Biochemist: What surface of the target does the binder cover?

Structural biologist: A mostly helical face of the antibiotic biosynthesis monooxygenase from Thermincola, mixing basic and hydrophobic side chains. The structures and binding outcomes here are all computed, not measured.

Biochemist: The target's sequence is: MIISIGRLVFKPGMEAKGLETVFENSALGAEQKGCLEATVLQNLDNPAEVLLISKWQDQVSYSNAITNLKRDPKARRLFLKVLPQLEKQPTYASYKILPT

The starting binder, a nanobody numbered sequentially along its chain, is: EVQLVESGGGLVQPGGSLRLSCAASGVTKRTLLMGWFRQAPGKGREFVATHDVIENGYRTNYADSVKGRFTISRDNAGNSVYLQMNSLRAEDTAVYYCLFMVDTTSVRASDWAYWGQGTQVTVSS

In silico complex, binder last:
Amino acid sequence: MIISIGRLVFKPGMEAKGLETVFENSALGAEQKGCLEATVLQNLDNPAEVLLISKWQDQVSYSNAITNLKRDPKARRLFLKVLPQLEKQPTYASYKILPT
Amino acid sequence: EVQLVESGGGLVQPGGSLRLSCAASGVTKRTLLMGWFRQAPGKGREFVATHDVIENGYRTNYADSVKGRFTISRDNAGNSVYLQMNSLRAEDTAVYYCLFMVDTTSVRASDWAYWGQGTQVTVSS
Repeated sequence: MIISIGRLVFKPGMEAKGLETVFENSALGAEQKGCLEATVLQNLDNPAEVLLISKWQDQVSYSNAITNLKRDPKARRLFLKVLPQLEKQPTYASYKILPT
Repeated sequence: EVQLVESGGGLVQPGGSLRLSCAASGVTKRTLLMGWFRQAPGKGREFVATHDVIENGYRTNYADSVKGRFTISRDNAGNSVYLQMNSLRAEDTAVYYCLFMVDTTSVRASDWAYWGQGTQVTVSS
């Protein structure tokens, strides 16, 4: 299983609009084959910071989903819509779940 | 390696015009989107214009602040993007960055979205 984490920091006053855009983006990701879960987290100490967390069945389904979203004009438009709402460039990382 | 080179910036009086160019080299994949963003001192990057591939052709989009004054275009090969800026105002003063998004299977953003180093536009009376 793969966890993707995106970190976004909104400009002051853009938090509500930014969350609206982020929810639209998360919904497109959740529609992709192999997406098991999609969650938006807000930092309790800094409401301008959010994490986009998604869980994927395997590395192949994750890679295919990212490729499909890059090729989807609706997904590209949402990516471009969020950029002016951000204080800085978003960061993304993907993680493998280690057995416990 | 993909490299983007902006040109055409400079100093211009209010009401004047400039044409920005951005040339991409090292692009081996299909270009899906070309665009322009700008950044004024002490502010984040602001959307200006895009030329985006869609199912039945292309779509252009503009920020409300530049509609009717700025025009985005591309060359036929899709390796260069242009911004014609007319009726320039002091508030258009910024560093202008071009953006290319290419069709790739990589999951890293640095492998599919490329930014230029920027070109300065100054509108001053």

Is the Val53→Ile/Asp103→Gly variant better, worse or the same for binding?

Structural biologist: Far worse, by prediction, with no reliable pose. In the starting template, Val53 in CDR2 hydrogen-bonds through its backbone to the target's Arg76, and Asp103 in CDR3 forms a salt bridge with the target's Arg71. Glycine cannot supply that charge, a plausible cost, though the mutations aren't separated.

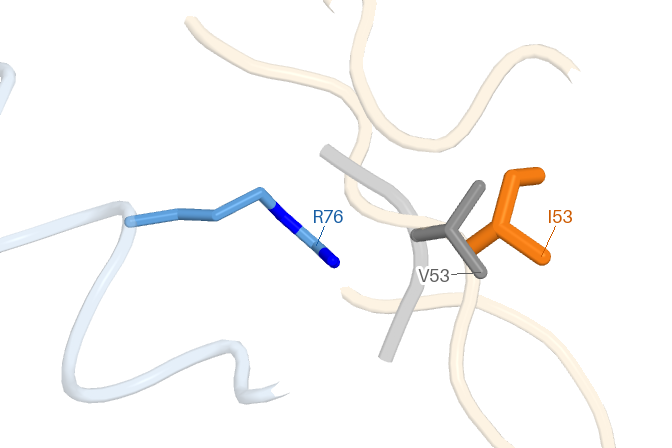
Val53→Ile beside the target's Arg76, with the old side chain gray, the new one orange and target residues blue. Throughout, dashed lines are the polar contacts of just the one model drawn; some don't hold up in repeat predictions, and the text doesn't count them.

Biochemist: Does Leu32→Gly/Val53→Ser reduce affinity?

Structural biologist: Yes, predicted affinity falls, and the placement becomes uncertain. Leu32 in CDR1 rests against the target's Arg71 and Arg76. Arginine has a hydrocarbon stem that leucine can cover and glycine cannot.

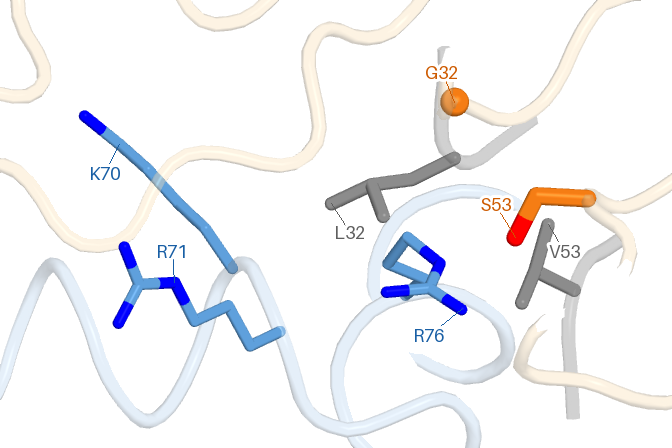
Leu32→Gly/Val53→Ser laid onto the template's pose, near the target's Lys70, Arg71 and Arg76.

Biochemist: Would it bind better or worse after Leu32→Ala/Val53→Ile/Ser106→Glu?

Structural biologist: Much worse, apparently: no dependable complex is predicted. Alanine shortens the same leucine, and glutamate replaces a CDR3 serine whose backbone bonds to the target's Lys70. Any of the three could be responsible.

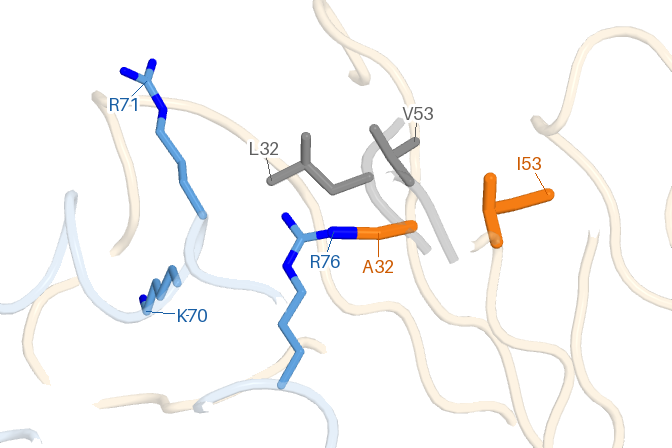
Leu32→Ala and Val53→Ile near the target's Lys70, Arg71 and Arg76.

Biochemist: How does Val53→Trp/Leu99→Phe/Met101→Leu compare?

Structural biologist: About the same in the prediction, so the template stays. Trp53 keeps the backbone bond to Arg76, suggesting room for bulk there. In CDR3, Phe99 packs against the target's Phe79 and Leu80, where leucine only grazed Leu80, while Leu101 gives up methionine's contact with Leu80. These may offset each other.

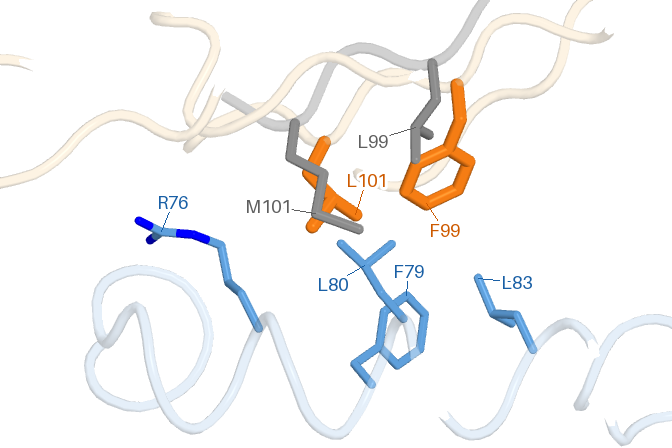
Met101→Leu and Leu99→Phe by the target's Arg76, Phe79, Leu80 and Leu83.

Biochemist: Does Leu32→Tyr/Leu33→Arg/Arg108→Val weaken binding?

Structural biologist: Yes, predicted binding drops sharply, without a settled pose. Arg108 in CDR3 only brushes the target's Lys70, but Leu33 in CDR1 lies against its Arg76 and Leu80. Arginine there would bring positive charge to an already basic surface, which may contribute.

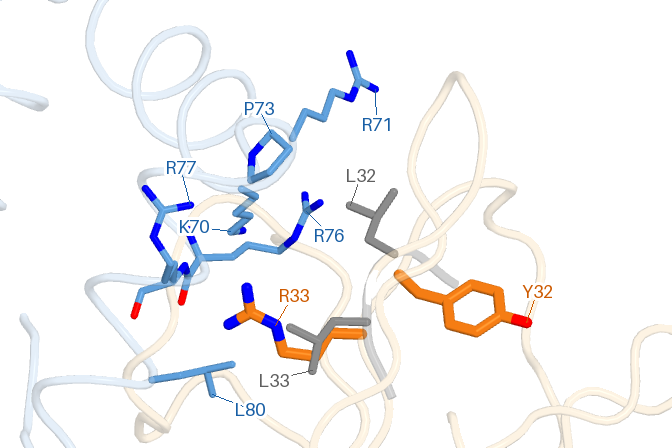
Leu33→Arg and Leu32→Tyr laid onto the template's pose, near the target's Arg71, Arg76, Arg77 and Leu80.

Biochemist: Better or worse after Leu33→Phe/Asp52→Tyr?

Structural biologist: Far worse, and the prediction finds no convincing placement. Asp52 in CDR2 forms a salt bridge with the target's Arg76. This step removes that charge and puts two rings near the arginine, possibly crowding it.

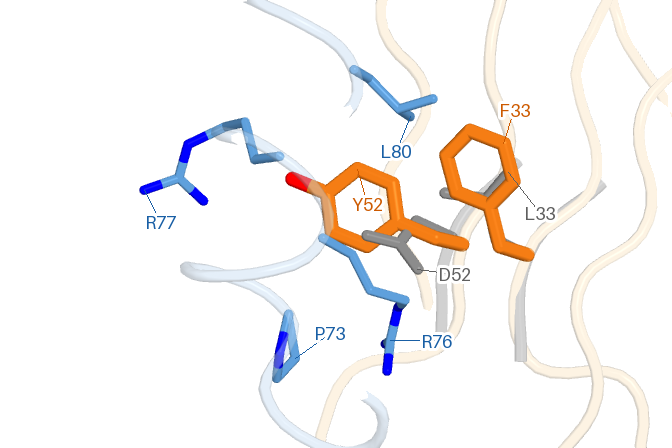
Leu33→Phe/Asp52→Tyr laid onto the template's pose, near the target's Pro73, Arg76, Arg77 and Leu80.

Biochemist: Is Lys29→Ser/Ala109→Pro better, worse or the same?

Structural biologist: Better, as modelled, and it becomes the template. Neither original residue holds a steady contact, nor does Ser29 in CDR1, but Pro109 in CDR3 meets the target's Tyr92. Thr104 and Thr105 gain hydrogen bonds to the target's Lys70 and Ser63 respectively, though Met101 leaves Leu80. Proline may stiffen the loop, and shedding lysine's charge could also help.

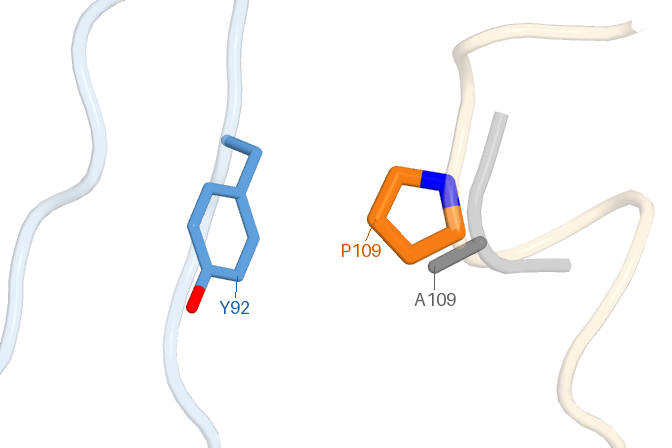
Ala109→Pro beside the target's Tyr92.

Biochemist: Does Leu32→Phe/Val53→Thr/Thr104→Lys lower affinity?

Structural biologist: Yes, greatly, in a prediction with no trustworthy pose. Thr104 hydrogen-bonds to the target's Lys70, which a lysine might repel. The step also alters the leucine against Lys70 and Arg76 and the valine bonded to Arg76, so the cause is unresolved.

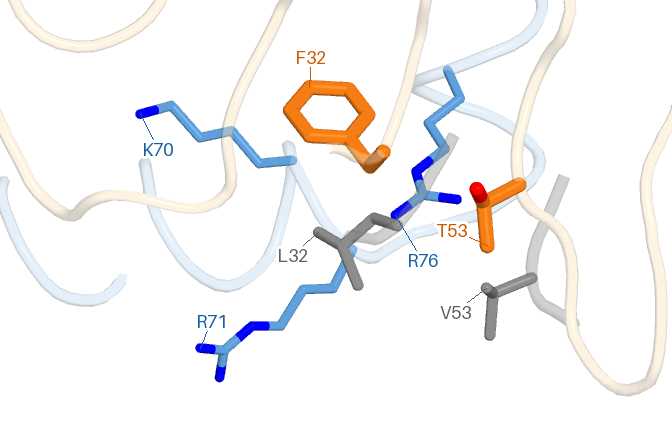
Leu32→Phe and Val53→Thr near the target's Lys70, Arg71 and Arg76.

Biochemist: Would Asp52→Gly/Asp103→Leu/Trp112→Asp help or hurt?

Structural biologist: It is predicted to hurt badly, leaving no clear binding mode. The partners of the target's Arg76 and Arg71 lose their charges, and CDR3 loses the tryptophan covering its Lys70 and Phe79. A new aspartate presumably can't replace all that.

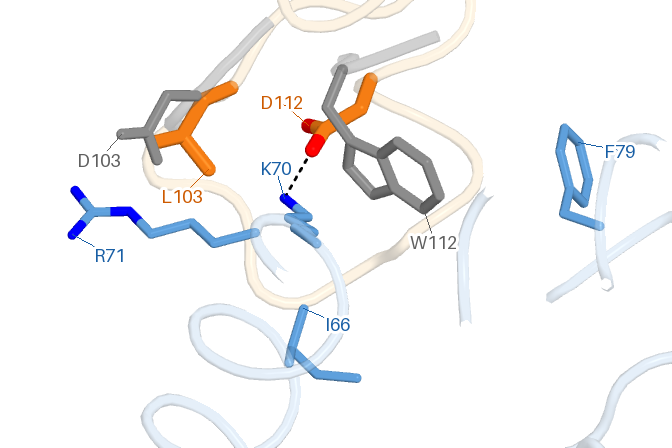
Trp112→Asp and Asp103→Leu by the target's Ile66, Lys70, Arg71 and Phe79.

Biochemist: How does Ser106→Gly alone compare with the template?

Structural biologist: It is predicted to bind better, and is carried forward. The backbone bond to Lys70 survives. Met101 regains Leu80 and Pro109 reaches Phe79, while Thr104's side-chain bond to Lys70 and Thr105's bond to Ser63 go. Glycine's freedom may let the loop settle onto the target's hydrophobic patch.

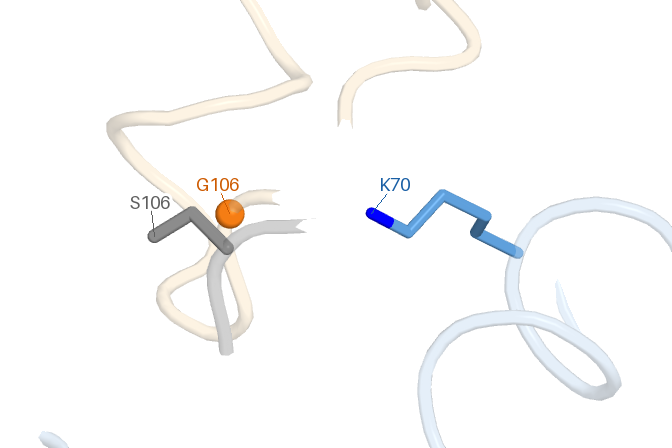
Ser106→Gly beside the target's Lys70.

Biochemist: Does Leu99→Met/Met101→Phe reduce affinity?

Structural biologist: Yes, the computed loss is large. Met99 only skims Leu80, which leucine packs against in this template, and Phe101 trades Leu80 for Lys70. Gly106 loses its bond to Lys70, and Val107 leaves the target's Tyr62 and Ser63. Asp103 gains a salt bridge to Lys70, seemingly too little compensation.

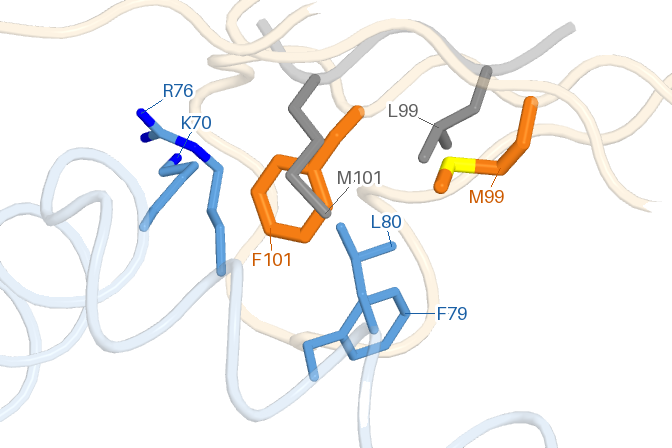
Met101→Phe and Leu99→Met by the target's Lys70, Arg76, Phe79 and Leu80.

Biochemist: Better or worse after Leu32→Tyr/Asp52→Glu?

Structural biologist: Far worse, by prediction. Glu52 keeps the salt bridge to Arg76, but Tyr32 hardly reaches that arginine, whereas leucine covers Lys70, Arg71 and Arg76. Ile54 also leaves the target's Pro73, and Met101 leaves Leu80. Preserving charge appears insufficient when the surrounding fit changes.

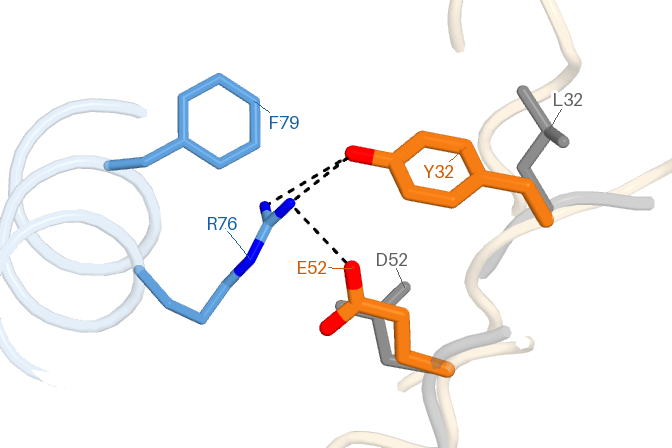
Leu32→Tyr/Asp52→Glu near the target's Arg76 and Phe79, with the old binder laid onto the new pose.

Biochemist: Where does Arg59→Lys/Leu99→Ser/Pro109→Gly stand?

Structural biologist: Far below the template in predicted binding, with a shifted pose. Lys59 in CDR2 still holds positive charge near the target's Arg77. Ser99 loses Leu80, and Gly109 loses Phe79 and Tyr92. Removing those hydrophobic supports probably lets the binder slide.

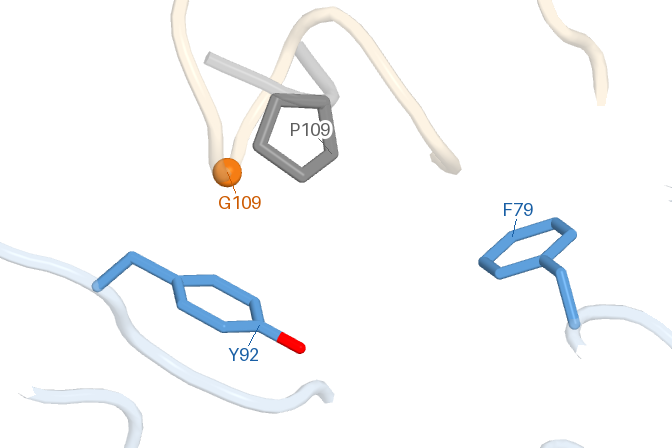
Pro109→Gly by the target's Phe79 and Tyr92.

Biochemist: Does Asn56→Gly weaken binding?

Structural biologist: No, predicted binding is about the same, and the template stands. Neither residue at this CDR2 position touches the target consistently.

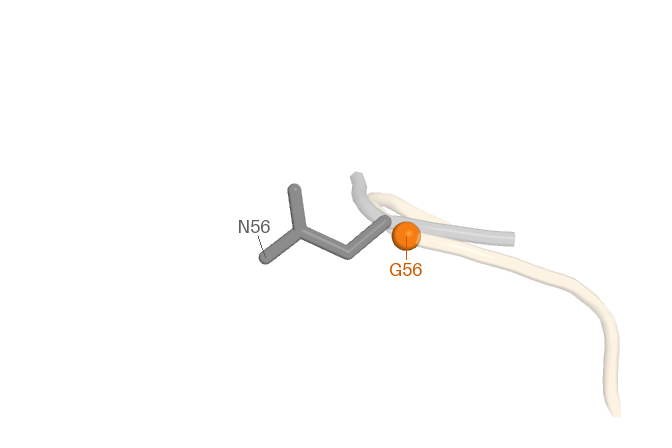
Asn56→Gly, with no target residue close enough to draw.

Biochemist: Would it bind better or worse after Leu33→Trp?

Structural biologist: Much worse, according to a prediction that gives no firm pose. Here position 33 alone is responsible. Leucine's space against Arg76 and Leu80 seems too tight for a large side chain, consistent with the earlier arginine and phenylalanine variants.

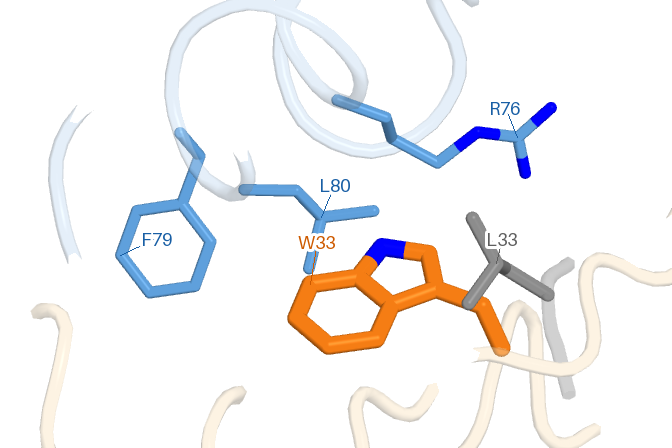
Leu33→Trp by the target's Arg76, Phe79 and Leu80.

Biochemist: Is Leu99→Met/Met101→Phe/Val102→Leu better, worse or the same?

Structural biologist: Better, as computed, and it is the new template. The first two mutations fared badly on this same template, so Val102→Leu makes the difference in their company. Valine only brushes Lys70, whereas Leu102 bonds to it through the backbone. Met99 still skims Leu80, but Phe101 now covers Arg76, Phe79 and Leu80. Thr104 regains its side-chain bond to Lys70, and Thr105 and Gly106 engage the target's Thr67, though Val107 leaves Tyr62 and Ser63. Leucine may reshape the loop to accommodate the ring.

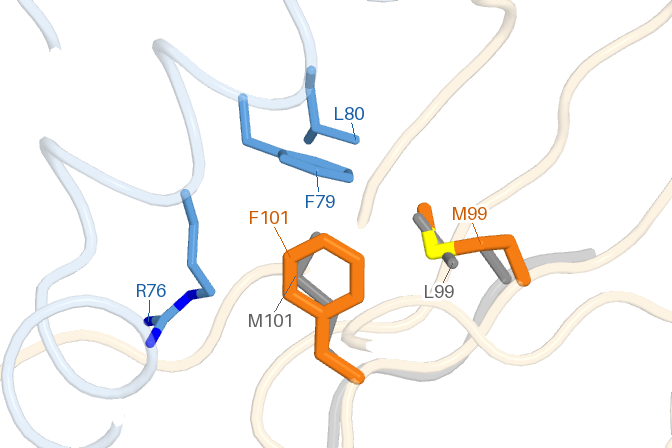
Met101→Phe and Leu99→Met by the target's Arg76, Phe79 and Leu80.

Biochemist: Does Leu33→Tyr/Thr50→Ala/Thr104→Val lower affinity?

Structural biologist: Yes, steeply, in the prediction. Tyr33 keeps Leu80 but loses Arg76, and Ala50 in CDR2 drops a faint touch on Leu80. Val104 retains its backbone bond to Lys70 but lacks the hydroxyl for a side-chain bond. Leu102's bond to Lys70 also goes, so the damage may be shared.

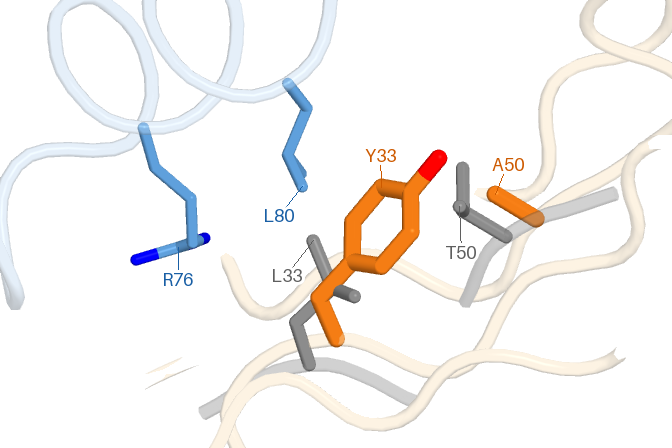
Leu33→Tyr and Thr50→Ala near the target's Arg76 and Leu80.

Biochemist: Better or worse after Phe101→Met/Gly106→Ser/Ala113→Tyr?

Structural biologist: Far worse, as modelled. Met101 reaches the same target residues as phenylalanine, and Tyr113 in CDR3 adds contact with Phe79. But Ser106 bonds to Lys70 instead of Thr67, Leu102 loses Lys70, and Thr105 leaves Thr67. The loop's arrangement may matter more than the added ring.

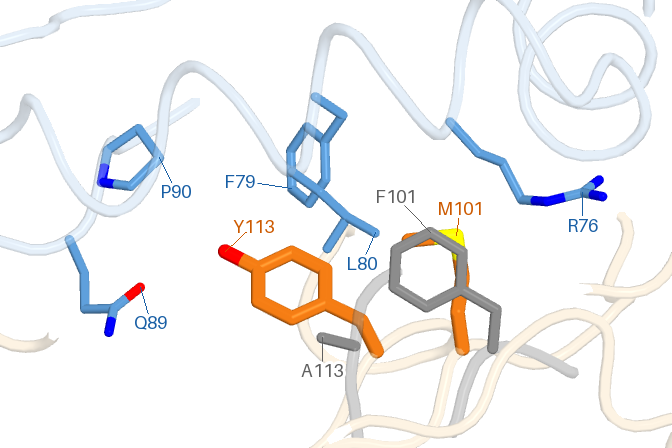
Phe101→Met and Ala113→Tyr near the target's Arg76, Phe79, Leu80 and Pro90.

Biochemist: How does Leu32→Met/Gly106→Lys/Val107→Phe compare?

Structural biologist: Its predicted binding is far worse. Phe107 reaches the target's Tyr62 and Ser63, but Met32 loses Lys70 and Lys106 gives up the bond to Thr67. Leu102's bond and Thr104's side-chain bond to Lys70 vanish too. A long, positive side chain may disturb this turn.

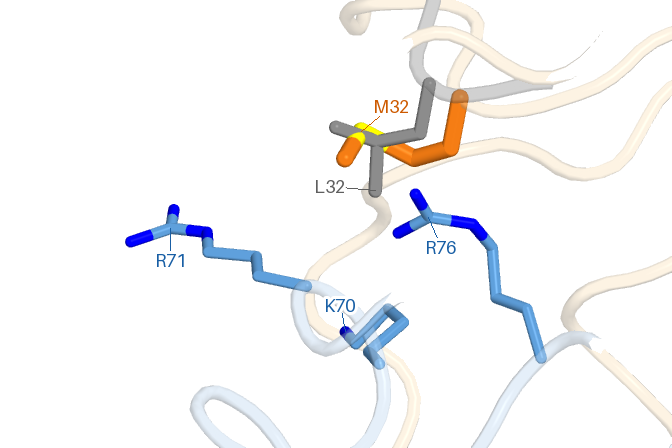
Leu32→Met by the target's Lys70, Arg71 and Arg76.

Biochemist: Which design is best overall?

Structural biologist: The one carrying Lys29→Ser/Leu99→Met/Met101→Phe/Val102→Leu/Ser106→Gly/Ala109→Pro. It is predicted to bind far better than the start, with a confidently modelled interface.

Its sequence is: EVQLVESGGGLVQPGGSLRLSCAASGVTSRTLLMGWFRQAPGKGREFVATHDVIENGYRTNYADSVKGRFTISRDNAGNSVYLQMNSLRAEDTAVYYCMFFLDTTGVRPSDWAYWGQGTQVTVSS

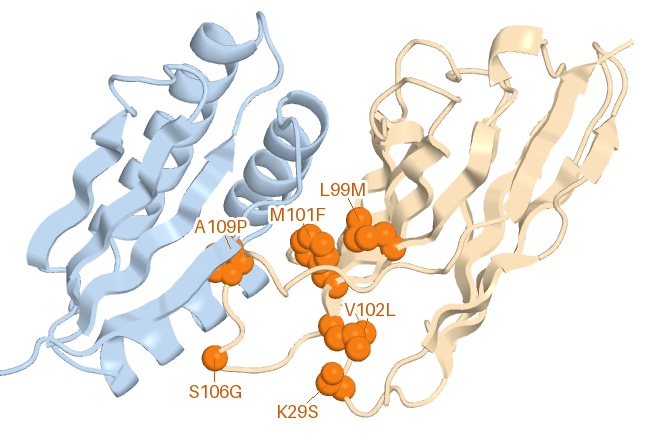
The final complex, target pale blue and binder pale orange, with side chains that differ from the start as orange spheres.

Biochemist: What does this target want from a binder?

Structural biologist: The predictions favor acidic partners for its arginines, Asp52 for Arg76 and Asp103 for Arg71, with the binder's Leu32 and Leu33 packed alongside. They favor hydrophobic cover for the target's Phe79, Leu80 and Leu83, supplied by Phe101, Trp112 and the framework's Phe37 and Trp115. In CDR3, they favor Leu102 and Thr104 bonding to the target's Lys70, glycine at 106 by its Thr67, and proline at 109 against its Tyr92.

They argue against bulk at binder position 33, and against Met99 with Phe101 unless Leu102 accompanies them. Less certainly, since these mutations come in groups, they disfavor replacing Leu32, removing either aspartate, or adding positive charge near this basic face.